# Shaping a minibinder against a dehydratase medium subunit

The starting design is a 94-residue, mostly helical minibinder set against the dehydratase medium subunit from Fictibacillus.

Target sequence: MDDHKAVFVPIISQKVSSSISLKEMCAGLEEEGVPYRISAEPQEHSSSLPISILIKGNQFMIFHEKLPEGQSYLNGTAGLERWGGKNAARLVKGLPLCLE

Starting design: SEGEELINEAIELLAKGQKAVREFVKAVLIYLLLIDDESAKRAIKEYAKTFRKVAEGKLNVEPFFNAITVGVPESEEAELVEKAKKRIEELEAQ

This is the structural model for those sequences.
Amino acid sequence: MDDHKAVFVPIISQKVSSSISLKEMCAGLEEEGVPYRISAEPQEHSSSLPISILIKGNQFMIFHEKLPEGQSYLNGTAGLERWGGKNAARLVKGLPLCLE
Amino acid sequence: SEGEELINEAIELLAKGQKAVREFVKAVLIYLLLIDDESAKRAIKEYAKTFRKVAEGKLNVEPFFNAITVGVPESEEAELVEKAKKRIEELEAQ
């Protein structure tokens, strides 16, 4: 168990206005029971989980630490926030992605 | 085995499926290569069922096509399948 890192999905939500609903994104994560923390800037090595979410402009991006830098696993736009949060959580848990 | 079923379904879907199905299958294979052994063992069981549903027309992946951002060009699909097959075989031998 990682003694110096907390277990959560980082959600980086930049200060500039965004069409992406944080409330809906967080609801998706909560439905799957995965903790998260919202911040304005990335915090290197703050979480033991390999999944992070970036909200920028009119889209969100879900990253896995083993993918090449800048390569997301999933992207989405407004209307998909809850689905995005749910699937970020499923990526954490190693469960099949929700396709509905 | 479930791993053999998953790989056989993946091959069939990549050969016969429409673009959204093909991209979905590749994203799942990439996922299986990313996650740890215990998570992969669980995901293999669930995605064998999922691929069967897709092949039977019981699950529509079109809504998620534009959301998936991982993949490989068609020329690299066989290599991806072989990498995934090898990992699955190793996991099932544990």
């Amino acid at each position: 168990m990682d003694d110096h890192k907390a277990v959560f999905v980082p959600i980086i939500s930049q200060k500039v206005s965004s069409s992406i609903s944080l409330k809906e994104m967080c609801a998706g994560l909560e439905e799957e029971g995965v903790p998260y923390r919202i911040s304005a800037e990335p915090q290197e090595h703050s979480s033991s989980l390999p999944i992070s979410i970036l909200i920028k402009g009119n889209q969100f991006m879900i990253f896995h630490e083993k993918l090449p830098e800048g390569q997301s696993y999933l992207n989405g736009t407004a209307g998909l926030e809850r689905w995005g949060g749910k699937n970020a959580a499923r990526l954490v848990k190693g469960l099949p992605l929700c396709l509905e | 085995s479930e791993g053999e079923e998953l790989i056989n379904e993946a091959i069939e879907l990549l050969a016969k499926g429409q673009k959204a199905v093909r991209e979905f299958v590749k994203a799942v294979l990439i996922y299986l290569l990313l996650i740890d052994d215990e998570s992969a063992k669980r995901a293999i069981k669930e995605y064998a069922k999922t691929f069967r549903k897709v092949a039977e027309g019981k699950l529509n992946v079109e809504p998620f096509f534009n959301a998936i951002t991982v993949g490989v060009p068609e020329s690299e699909e066989a290599e991806l399948v072989e990498k995934a097959k090898k990992r699955i075989e190793e996991l099932e031998a544990q």

All structures and effects on binding described here are computed predictions, not measurements.

Helix 2 of the binder lays F24 against target L99, Y31 against target Y73, L91 and G94, and L34 against target H64, K66 and L67. From helix 3, E46 and Y47 meet target P96. F64 and A67 in helix 4 reach target W83, and the following strand pairs with the backbone of target Y73 through T69. Throughout, residues belong to the binder unless marked as the target's.

## Round 1: Y31F + T69S

Y31F + T69S is predicted to leave binding about the same. F31 keeps the ring's packing but loses hydrogen bonds to the backbone of target R90 and L95, while S69 preserves threonine's hydrogen bonds. The tyrosine hydroxyl and threonine methyl both appear dispensable here. The starting design remains the current lead.

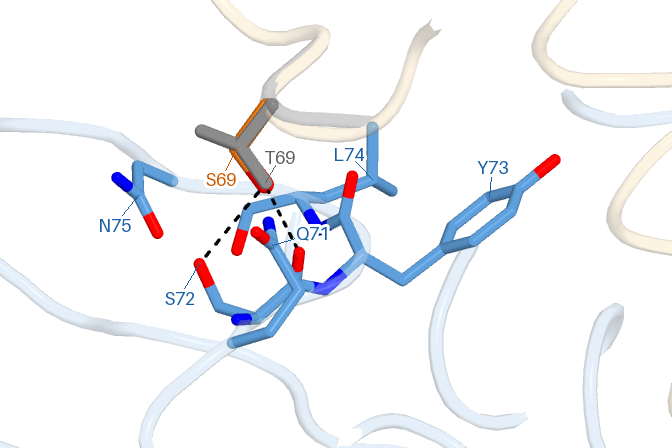
T69S beside target Q71 through N75, with the old side chain gray, the new one orange and target residues blue. In every panel, a dashed line is a polar contact in that particular model; the description keeps to bonds found in a majority of the models.

## Round 2: F24D + A67R

With F24D + A67R, predicted affinity decreases sharply. F24 and A67 lie against target L99 and W83, respectively, and charges plausibly suit these nonpolar surfaces poorly. The variant cannot be placed reliably, so its contacts are unknown.

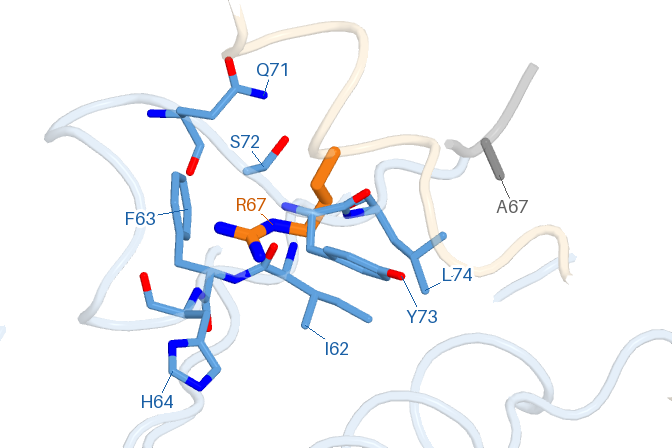
A67R laid onto the earlier design's pose, near target H64, Y73 and L74.

## Round 3: A67F + I68G

A67F + I68G is predicted to improve binding. Position 67 gives up its backbone pairing with target N75 and its contact with target W83, and both new residues only graze the target. The binder settles differently, however: T69 now pairs with target N75, I30 meets target Y73, and L34 reaches target L91. The benefit may come from this repositioning. The variant becomes the current lead.

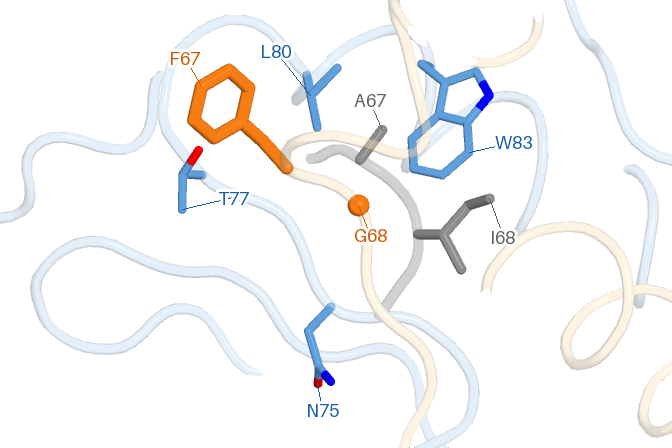
A67F + I68G near target N75, T77, L80 and W83, with the old binder laid onto the new pose.

## Round 4: F65Y

F65Y is predicted to be very harmful. In helix 4, F65 rests against target W83; tyrosine makes only slight contact there, and neighboring F64 loses its hold on the same ring. The added hydroxyl may be hard to accommodate in this nonpolar cluster.

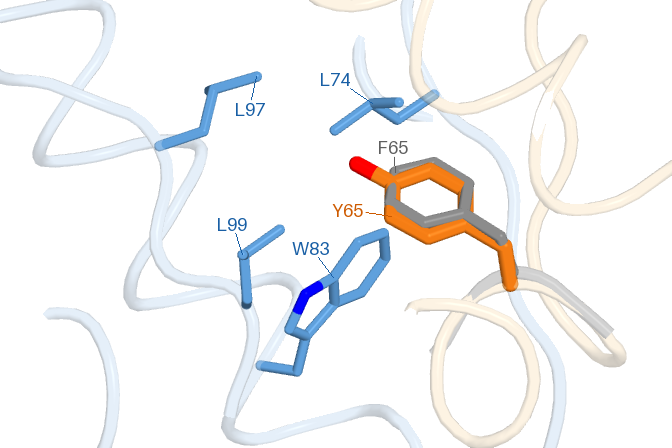
F65Y with target L74, W83, L97 and L99.

## Round 5: L34D + T50A

Predicted affinity decreases greatly with L34D + T50A, and no dependable placement emerges. In the current lead, L34 nestles among target H64, K66, L67, Y73 and L91, whereas T50 in helix 3 has no consistent partner. Burying a charge at 34 is the likelier cause, though the pair does not isolate it.

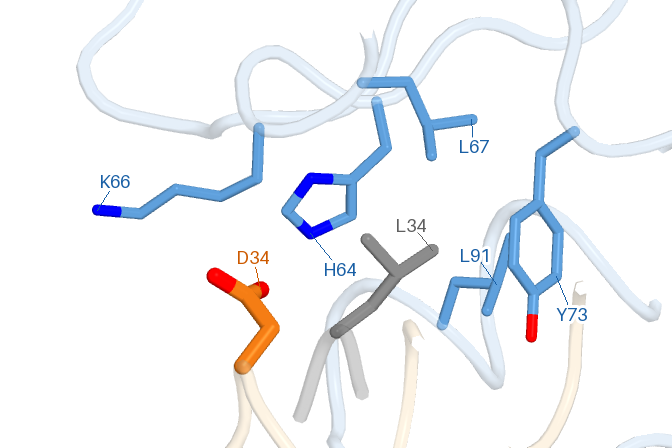
L34D with target H64, K66, L67, Y73 and L91.

## Round 6: T69I

T69I is predicted to impair binding severely. The strand keeps its backbone pairing with target N75, but isoleucine cannot reproduce threonine's side-chain hydrogen bond to it, and L34 loses contact with target Y73. A larger, nonpolar group seems ill suited to this polar spot.

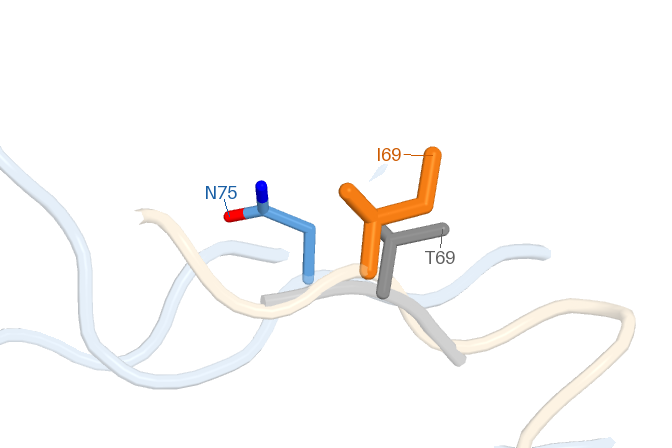
T69I beside target N75.

## Round 7: F24Q + I35A + F64Q + F65L

For F24Q + I35A + F64Q + F65L, predicted affinity decreases steeply. Q24 still meets target L99 and adds a hydrogen bond to its backbone, but A35, in a loop, loses its light contacts. Q64 leaves target W83, L99 and E100, and L65 also leaves target W83. Loss of helix 4's hydrophobic packing is a plausible cause, although no single substitution can be blamed.

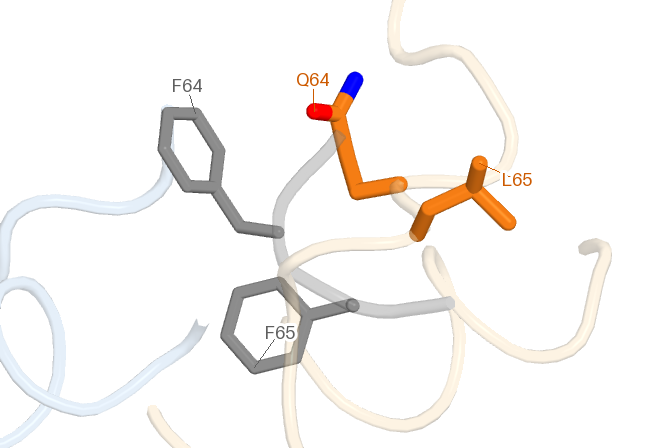
F64Q + F65L, with the old binder laid onto the new pose and no target residue near enough to draw.

## Round 8: T69V

T69V is predicted to be harmful. Valine has nearly threonine's shape and retains the backbone pairing with target N75, but lacks the hydroxyl that bonds to that residue. This suggests that polarity helps here, and that isoleucine's extra bulk adds to its larger penalty.

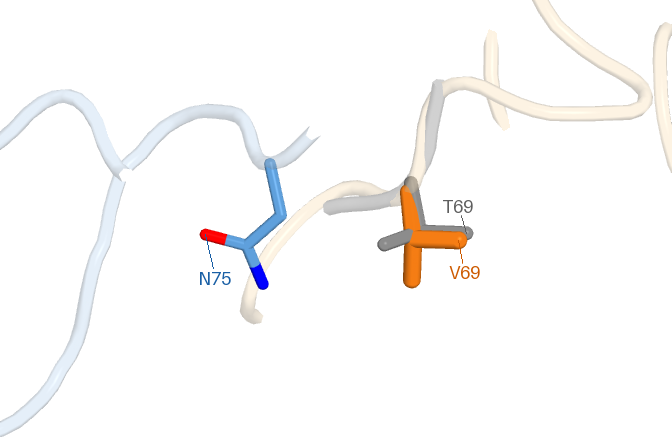
T69V beside target N75.

## Round 9: Y47W + F67N

Y47W + F67N is predicted to impair binding. W47 covers target P96 and L97 but loses tyrosine's hydrogen bond to the backbone of target L97. N67 skims the same residues as F67, so the missing bond is the more visible explanation, though an unproven one.

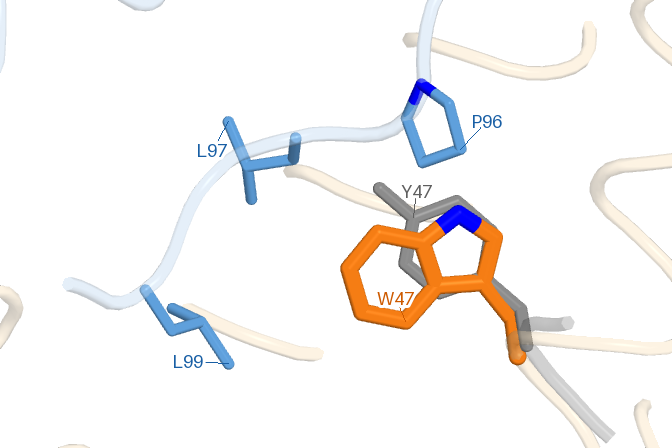
Y47W with target P96, L97 and L99.

## Round 10: F64W

With F64W, predicted affinity decreases sharply. Phenylalanine fits against target W83, L99 and E100, whereas tryptophan finds no lasting contact. The binder moves, separating Y47 from target P96 and breaking the T69 side-chain bond to target N75. The larger ring probably does not fit.

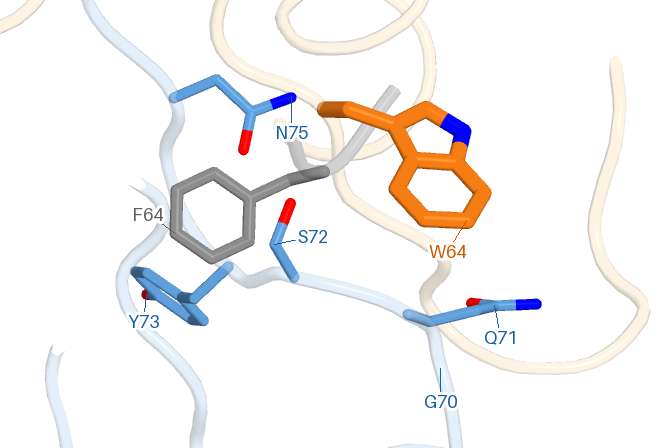
F64W with target G70, Q71, S72, Y73 and N75, the old binder laid onto the new pose.

## Round 11: F24I + Y31F + L34V + E46S

The combination F24I + Y31F + L34V + E46S is predicted to be harmful. I24 scarcely reaches target L99, F31 loses hydrogen bonds to the backbone of target G94 and L95, and the shorter V34 lets go of target Y73 and L91. Position 46 stays marginal. Several losses along helix 2 may add up.

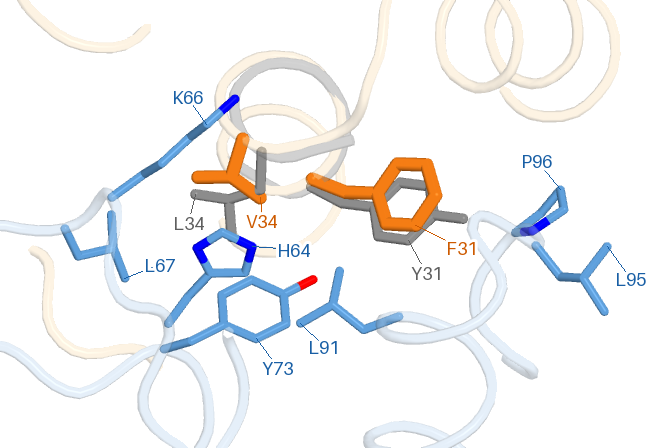
Y31F + L34V with target H64, K66, L67, Y73, L91, L95 and P96.

## Round 12: F24L + I30F + G68M + V70F

F24L + I30F + G68M + V70F is predicted to impair binding greatly. L24 retains target L99, F30 adds target L67, and M68 and F70 only brush the target, while L34 loses target L91. These modest changes do not explain so large an effect.

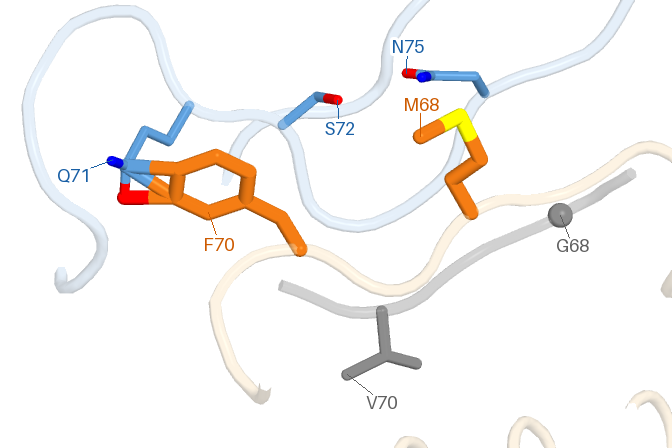
G68M + V70F near target Q71, S72 and N75, with the old binder laid onto the new pose.

## Round 13: A27Q + S39A

A27Q + S39A is predicted to be very harmful. In helix 2, position 27 loses its backbone hydrogen bond to target Y73; in helix 3, A39 lacks the hydroxyl that bonds to the backbone of target G94. The bonds from Y31 to target G94 and from T69 to target N75 also disappear. Crowding by glutamine, the missing hydroxyl or both may be responsible.

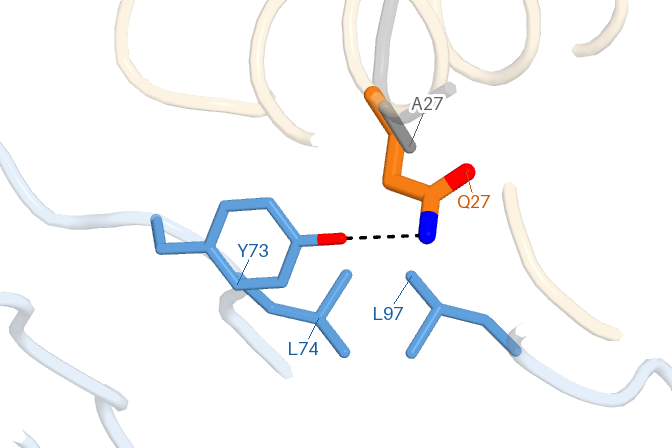
A27Q with target Y73, L74 and L97.

## Round 14: I30L

Predicted affinity increases with I30L. This helix 2 position keeps target Y73 and now reaches target L67 as well. Y31 also gains contact with target Y73, and the backbone of G71 bonds to target Q71. Moving the branch one carbon outward apparently gives a better fit at the same size. I30L is carried into the current lead.

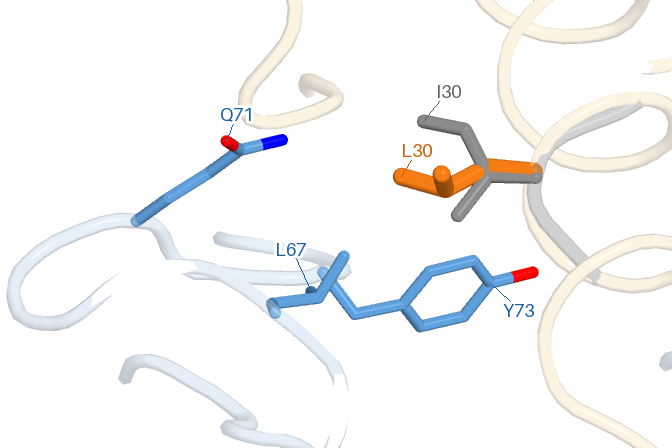
I30L with target L67, Q71 and Y73.

## Round 15: I35W + Y47K

I35W + Y47K is predicted to impair binding severely. W35 gains packing against target I51, H64 and L91, but K47 largely releases target P96 and loses the bond to the backbone of target L97. Y31 also loses target Y73 and L95. The new contacts apparently fail to repay the disruption of established ones.

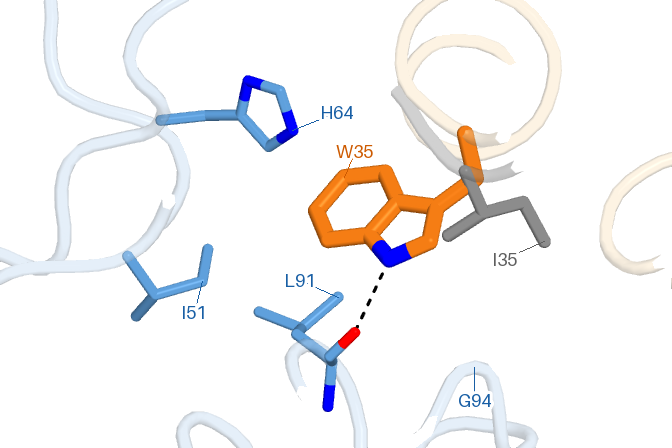
I35W with target I51, H64, L91 and G94.

## Round 16: Y31Q + F64I + F67G + G68I

Y31Q + F64I + F67G + G68I is predicted to be helpful. Q31 covers less surface than tyrosine but keeps target Y73 and the bond to the backbone of target L95, and I64 retains target W83 and L99. G67 now pairs with the backbone of target T77, while I68 lies against target L74, L80 and W83. These gains plausibly outweigh the losses, including the T69 side-chain bond to target N75, though credit belongs to the set. All four substitutions enter the current lead.

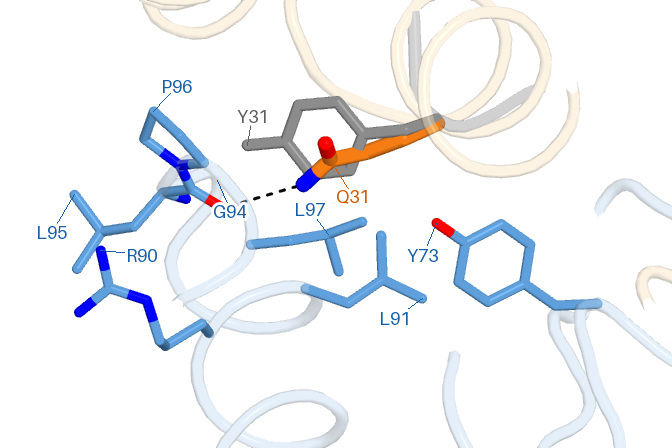
Y31Q with target Y73, R90, L91 and G94 through L97.

## Round 17: T50K + I68V

T50K + I68V is predicted to be harmless, with no clear benefit. V68 keeps target L74 and W83 but loses target L80, while K50 makes fuller contact with target L99. The effects may be small or may cancel, and the current lead is unchanged.

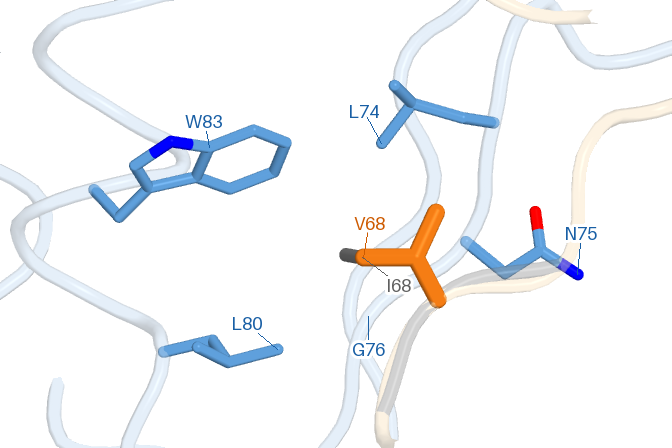
I68V with target L74, N75, G76, L80 and W83.

## Round 18: Q31M

Predicted affinity holds about steady with Q31M. Methionine stays against target Y73 but drops the hydrogen bond to the backbone of target L95. As in round 1, that bond seems to add little net benefit. The current lead keeps Q31.

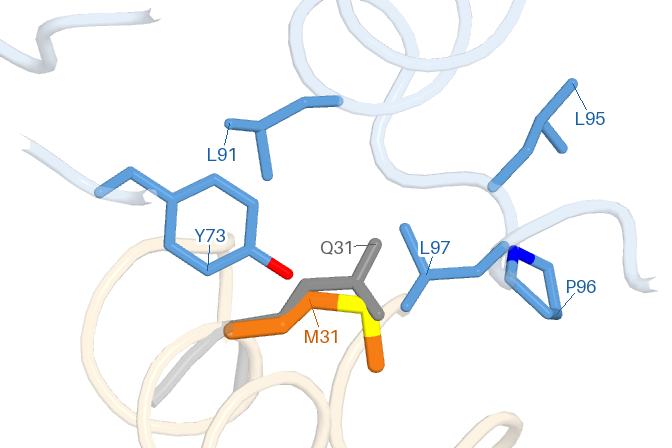
Q31M with target Y73, L91, L95, P96 and L97.

## The resulting design

The best design overall is that of round 16, with predicted binding far better than the starting design's. Its net substitutions are I30L + Y31Q + F64I + A67G, since position 68 returns to isoleucine.

Final sequence: SEGEELINEAIELLAKGQKAVREFVKAVLLQLLLIDDESAKRAIKEYAKTFRKVAEGKLNVEPIFNGITVGVPESEEAELVEKAKKRIEELEAQ

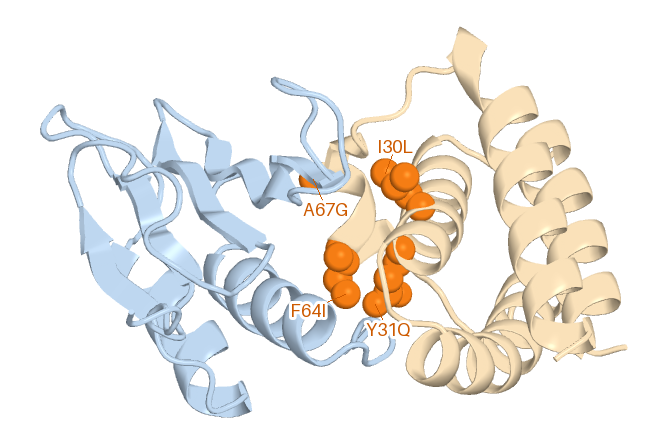
The whole final complex, with the target pale blue, the binder pale orange and side chains that differ from the start as orange spheres.

## What this target wants from a binder

The predictions favor well-fitted hydrophobic side chains on two patches. Leucines at binder positions 30 and 34 cover target L67 and Y73, while F24, I64, F65 and I68 cover the surface around target W83 and L99. Position 68 also appears to accept valine, and position 31 takes glutamine or methionine about equally well.

They also favor backbone pairing, from G67, T69 and G71 to target T77, N75 and Y73, with a small hydroxyl-bearing residue at 69. A27, S39 and Y47 are worth keeping, the last for its contacts with target P96 and L97, although the evidence for these comes from combined substitutions.

The predictions argue against tryptophan at 64, tyrosine at 65, and valine or isoleucine at 69. Less directly, they disfavor charges at 24, 34, 47 or 67, and added bulk that makes new contacts at the expense of existing ones.